Sequence changes in a nanobody against the SRPX HYR domain

The target is the HYR domain of human sushi repeat-containing protein SRPX.

Target sequence: MEPPRIKCPSVKERIAEPNKLTVRVSWETPEGRDTADGILTDVILKGLPPGSNFPEGDHKIQYTVYDRAENKGTCKFRVKVRV

Starting nanobody, numbered sequentially along the chain: QVQLVESGGGLVQPGGSLRLSCAASGFTIKNYYMTWVRQAPGKGPEWIAVIWDGGLIIRTDSTKGRFTISRDNAKNTLYLQMTSLKPEDTALYYCAKSEGPGILLDYRGPGTQVTVSS

In silico complex, binder last:
């Protein structure tokens, strides 16, 4: 059985406004999909969720989904913020 | 008037289980992102899980699958089932509603305290 598929968004580097220490960054939650099970509705997020205030740095975001056979699909991206 | 009232917290031993409830009034939880957040003493808020339309659940990896969010739309109530509790899970747990994804919260409840200690 093929593992489930999930595709992460690409998020451009953000620069904080003067005198601000964080930037609010959001993205559309990626959809997990499996040939046998269709759209997967239980999604695991490692990292800060979309809509968070991100401080300066390079923040790893990882999404993981599992199908009913417990096969794993993963995607990763980074949120980069300069202050 | 929007209200969220959490219950089900308390003192529990390590390895124990608790089920938290969040009774909502003044709006229909089905129409919003409903979120559980916790805040331990001396720490910032930590997002736990969100449930949205169609039953989409997004949950944090940090709890290693020990916590499960669910809802009962007929009772307008949100739940958090917690298992294998550890001392580091000690925190104020509160529910929140928002119109969009993420931890930008439109309204939150006062919270229910969970204490995990021998």

All structures and outcomes described here are computed predictions, and none has been measured.

The first design carries Ile103Gly, which removes a CDR3 side chain resting on target Pro49. In a word, the predicted effect is neutral. Gly103 only grazes target Pro50, while binder Gly102 gains a backbone hydrogen bond with target Ser52 that may offset the lost packing. The starting nanobody remains the parent sequence, the best design so far and the one to which changes are applied.

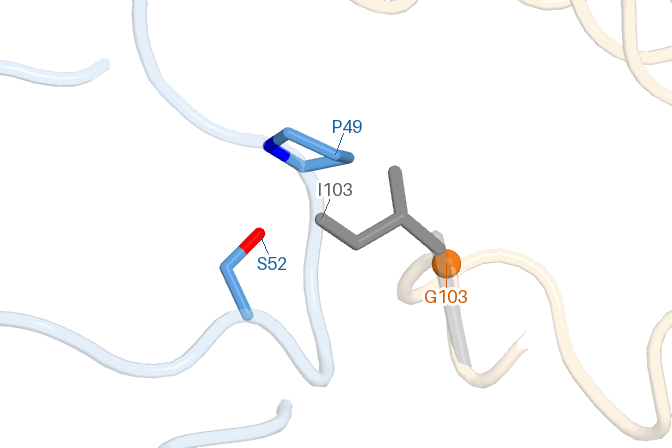
Ile103Gly near target Pro49 and Ser52, with the old side chain in gray, the new residue in orange and target residues in blue. Here and below, any dashes link polar atoms that lie close in one sampled model; the text counts only contacts that most of the models share.

Ile103Lys/Leu104Tyr replaces the CDR3 residues that lie against target Pro49 and Arg24, respectively. The pair seems inconsequential for predicted binding and is not kept. Neither new residue holds a steady contact, but a hydrogen bond from the binder's Gly102 backbone to target Arg24 may compensate.

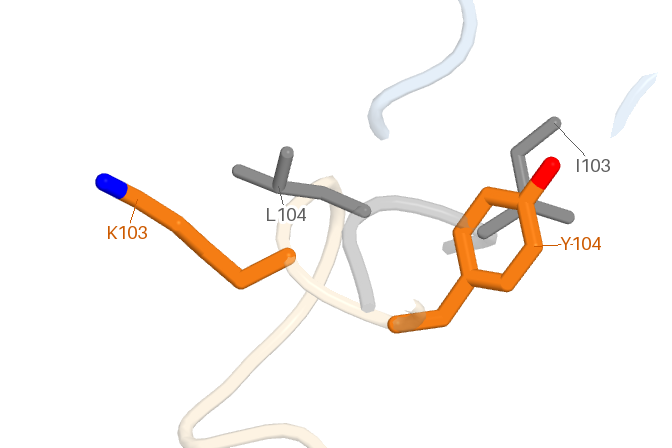
Ile103Lys/Leu104Tyr, with the parent laid onto the new pose and no target residue close enough to draw.

Ile103Phe/Leu105Tyr alters the same contact with target Pro49, along with a leucine that has no steady partner. This binder is predicted to be comparable to the parent sequence, which stays. Phe103 spans target Pro49 and Pro50, and Tyr105 remains unengaged. A larger nonpolar surface here apparently adds little.

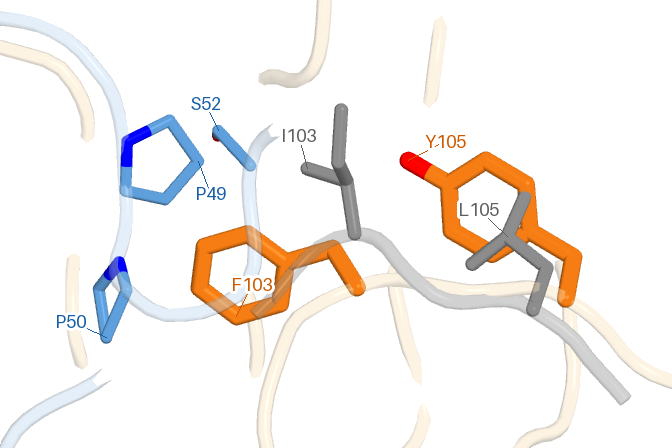
Ile103Phe/Leu105Tyr beside target Pro49, Pro50 and Ser52.

Gly102Val adds a side chain where CDR3 skims target Pro49 and Pro50. Predicted affinity is slightly reduced, and the change is dropped. Val102 meets target Arg24 and Gly51, while binder Arg59 loses contact with target Ile44. Glycine's flexibility may be worth a little more than the added packing.

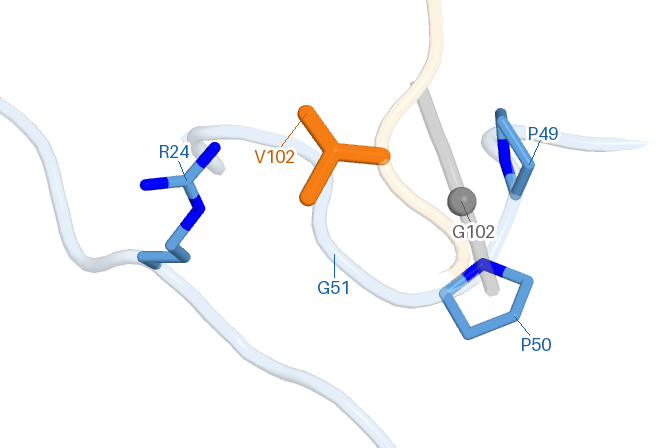
Gly102Val among target Arg24, Pro49, Pro50 and Gly51.

Gly54Asp/Ile103Phe changes a CDR2 glycine that brushes target Thr41 and the isoleucine on target Pro49. With both changes, the complex is expected to be less stable, so neither is kept. No reliable pose emerges. Because Phe103 is tolerated alongside Tyr105, suspicion falls on the charge or bulk of Asp54, although it is not tested alone.

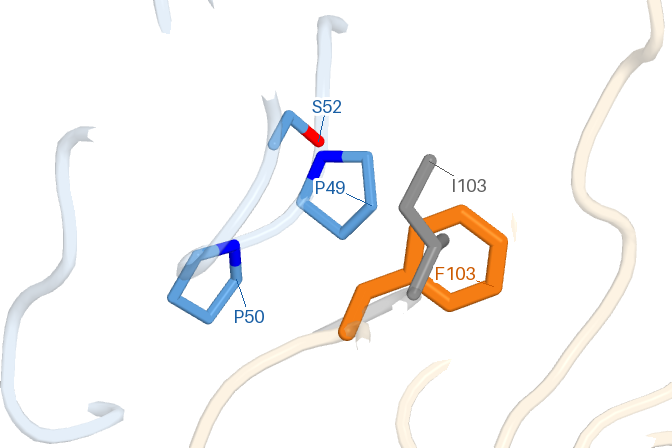
The Ile103Phe change of this pair, with target Pro49, Pro50 and Ser52.

Leu56Ser shortens a CDR2 side chain that leans on target Thr41. The prediction is best summed up as neutral, and leucine stays. Ser56 hardly reaches that threonine, but binder Trp52, Ile57 and Ile58 gain contacts with target Thr29, Asp42 and Val43, respectively, which may make up the difference.

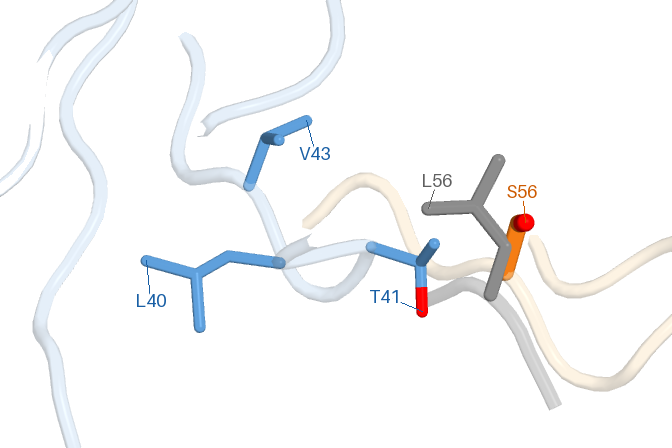
Leu56Ser next to target Leu40, Thr41 and Val43.

Ile57Lys/Arg59Ala alters a stretch of CDR2 that pairs with a target strand. Binder Ile57 makes backbone hydrogen bonds with target Thr41 and Val43. Binder Arg59 does so with target Val43 and Leu45, while also touching Ile44 and forming a salt bridge with Asp42 on that strand. The pair appears highly unfavorable to predicted binding and is discarded. The binder has no dependable placement. Losing the salt bridge or a strand-favoring isoleucine could undermine the pairing, but the two effects cannot be separated.

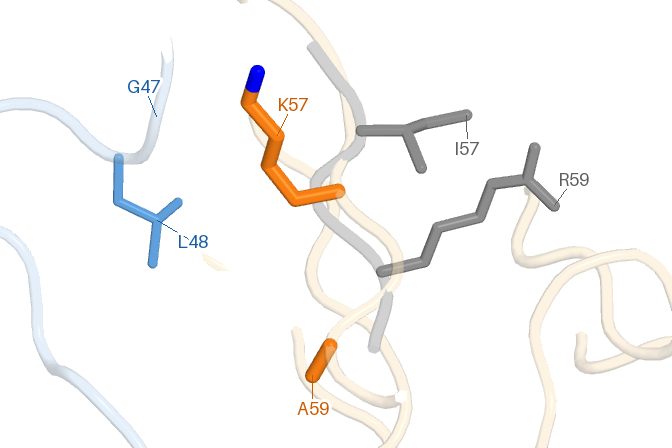
Ile57Lys/Arg59Ala with target Gly47 and Leu48, the parent overlaid on the new pose.

Ile103Thr/Leu104Glu puts polar residues in place of those resting on target Pro49 and Arg24. This design is predicted to bind far more strongly and becomes the parent sequence. Thr103 keeps the contact with target Pro49 and hydrogen-bonds to the backbone of target Pro50, Gly51 and Ser52, while Glu104 hydrogen-bonds to target Ser26. Threonine offers both a methyl group and a hydroxyl, which plausibly suits a proline-containing loop with exposed backbone, though the gain belongs to the pair.

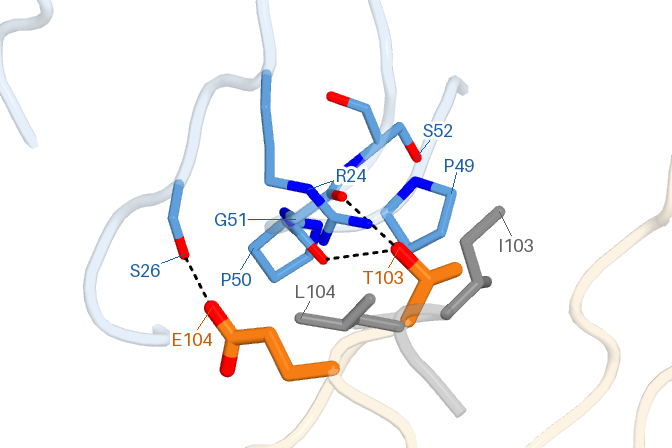
Ile103Thr/Leu104Glu with target Arg24, Ser26 and Pro49 through Ser52.

Trp52Phe shrinks a CDR2 aromatic residue that has no steady target contact. Computed affinity improves, and the change joins the parent sequence. Phe52 settles against target Thr29 and binder Ile58 reaches target Tyr63, although binder Arg59 leaves target Ile44. The smaller ring probably fits this surface more easily.

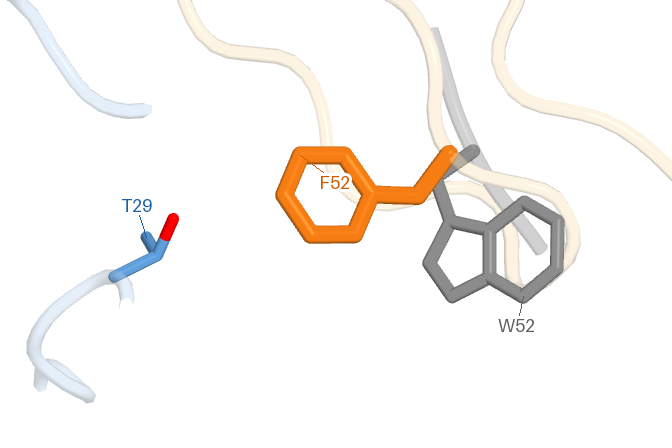
Trp52Phe beside target Thr29.

Leu56Tyr/Thr103Ser replaces the leucine on target Thr41 and the threonine that engages target Pro49 through Ser52. If the binder acquires both, the modelled complex is far less stable, so the parent sequence stands. Tyr56 spreads over target Thr29, Pro30, Glu31, Thr41 and Val43, but Ser103 loses the threonine's packing and hydrogen bonds, and binder Ile58 shifts off target Thr29 and Tyr63. The missing methyl group, displacement by the tyrosine, or both may be responsible.

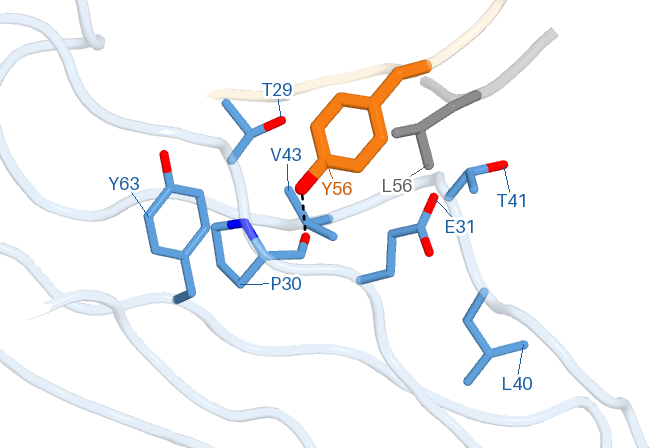
Leu56Tyr with target residues including Thr29, Pro30, Glu31, Thr41 and Val43.

Leu56Tyr/Arg59Ser again changes the residue on target Thr41, now with the arginine that bridges to target Asp42. The combination seems very unfavorable to predicted binding and is set aside. Its pose is too uncertain to assign contacts. The result resembles that of the Arg59Ala pair and is consistent with a need for the salt bridge, though Tyr56 may also contribute.

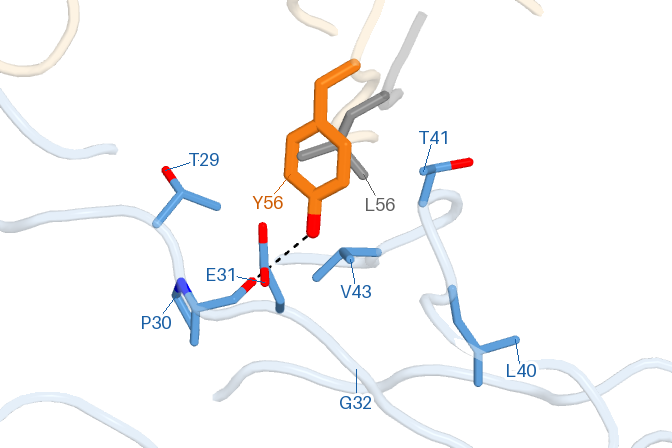
Leu56Tyr with target Thr29 through Gly32, Leu40, Thr41 and Val43.

Leu56Gly/Thr103Phe removes the side chain on target Thr41 and replaces the threonine bonded to the backbone of target Pro50 through Ser52. This design is a far weaker predicted binder than the parent sequence and is not retained. Both new residues make only glancing contact, and the threonine's hydrogen bonds disappear. Phenylalanine, tolerated earlier in place of isoleucine, probably cannot stand in for a small hydroxyl-bearing residue, and glycine may also loosen CDR2.

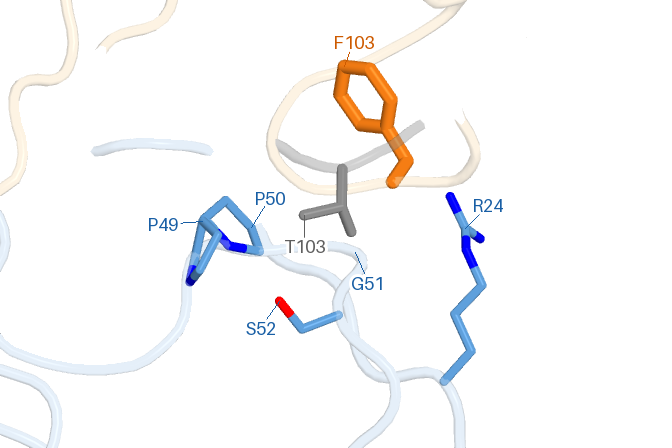
Thr103Phe near target Arg24 and Pro49 through Ser52.

Ile58Gln/Pro101Phe changes a CDR2 residue lying on target Thr29, Val43 and Tyr63, and a CDR3 proline that grazes target Thr29 and Pro50. In short, the prediction is slightly better, and this design becomes the parent sequence. Gln58 keeps the old packing, extends it to target Leu45 and Pro50, and hydrogen-bonds to target Thr29 and Tyr63. Phe101 touches the target only lightly. An amide seems suited to those hydroxyl-bearing residues, although its effect is not isolated. Binder Thr103 loses hydrogen bonds with target Pro50 and Ser52, which may limit the gain.

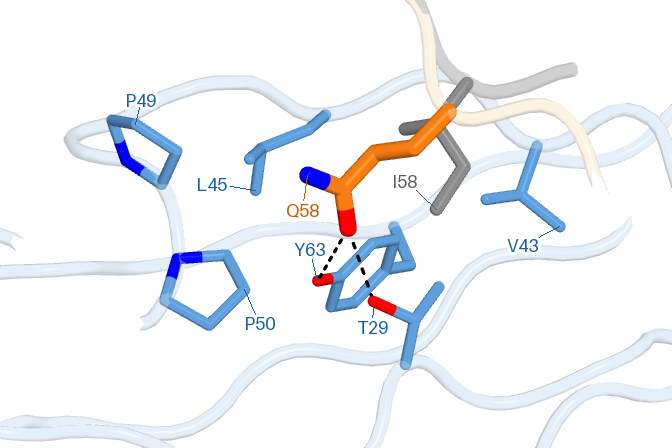
Ile58Gln among target Thr29, Val43, Leu45, Pro49, Pro50 and Tyr63.

Glu104Gln neutralizes a CDR3 residue that now forms a salt bridge with target Arg24. Predicted affinity is essentially unchanged, and glutamate stays. Gln104 merely brushes target Arg24 and Asn53, but binder Phe101 gains a backbone hydrogen bond to that arginine and contacts with target Trp27 and Glu28. These may replace the salt bridge.

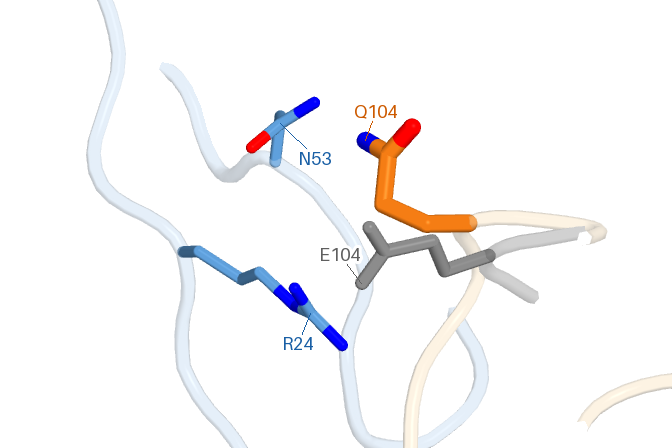
Glu104Gln near target Arg24 and Asn53.

Ile57Val/Gln58Glu trims the strand-pairing isoleucine that touches target Asp42 and puts a charge on the residue bonded to target Thr29 and Tyr63. With these changes the complex is predicted to be far less stable, and they are rejected. No trustworthy pose is available to explain this. Burying a carboxylate near target Val43 and Leu45 could be costly, as could shortening the isoleucine.

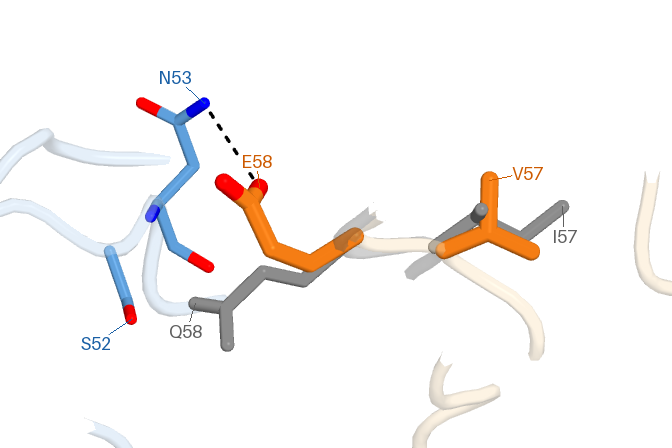
Ile57Val/Gln58Glu with target Ser52 and Asn53, the parent superimposed on the new pose.

Ile57Tyr places an aromatic ring where the binder pairs with the backbone of target Thr41 and Val43 and rests on target Asp42. The predicted outcome, put briefly, is far worse, and isoleucine is retained. The binder again finds no well-defined position. This single change suggests that side-chain shape matters here even though the hydrogen bonds come from the backbone, in line with the pairs containing lysine or valine at this position.

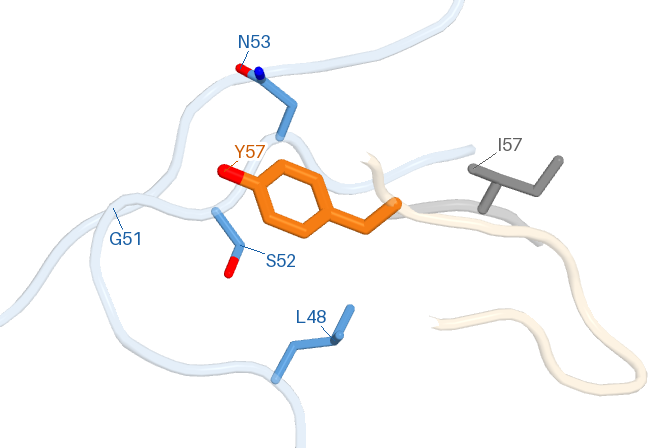
Ile57Tyr with target Leu48, Gly51, Ser52 and Asn53, the parent laid onto the new pose.

The best design overall carries Trp52Phe/Ile58Gln/Pro101Phe/Ile103Thr/Leu104Glu. It has a confidently modelled interface and is predicted to bind far better than the starting nanobody.

Final sequence: QVQLVESGGGLVQPGGSLRLSCAASGFTIKNYYMTWVRQAPGKGPEWIAVIFDGGLIQRTDSTKGRFTISRDNAKNTLYLQMTSLKPEDTALYYCAKSEGFGTELDYRGPGTQVTVSS

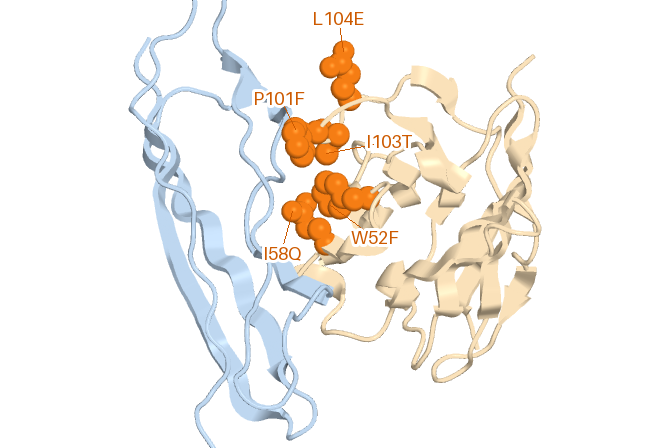
The final complex, with the target in pale blue, the binder in pale orange and side chains that differ from the start as orange spheres.

The predictions favor a binder whose residues 57, 59 and 61 pair, backbone to backbone, with target Thr41, Val43 and Leu45. Position 57 prefers isoleucine, and position 59 probably needs arginine opposite target Asp42. In the framework, Trp47 covers target Leu45 and Pro49, and Asp61 lies against target Ile44 and Lys46, though neither is varied. Around target Thr29, the predictions favor phenylalanine at binder position 52 and, more tentatively, glutamine at 58. In CDR3 they favor threonine at 103 against target Pro49, together with glutamate or glutamine at 104. Binder position 56 accepts leucine or serine.

The clearest change to avoid is tyrosine at 57, while valine at 102 carries a slight predicted cost. On evidence from paired changes only, the predictions also disfavor losing binder Arg59 or Thr103, acidic residues at 54 or 58, lysine or valine at 57, and tyrosine or glycine at 56.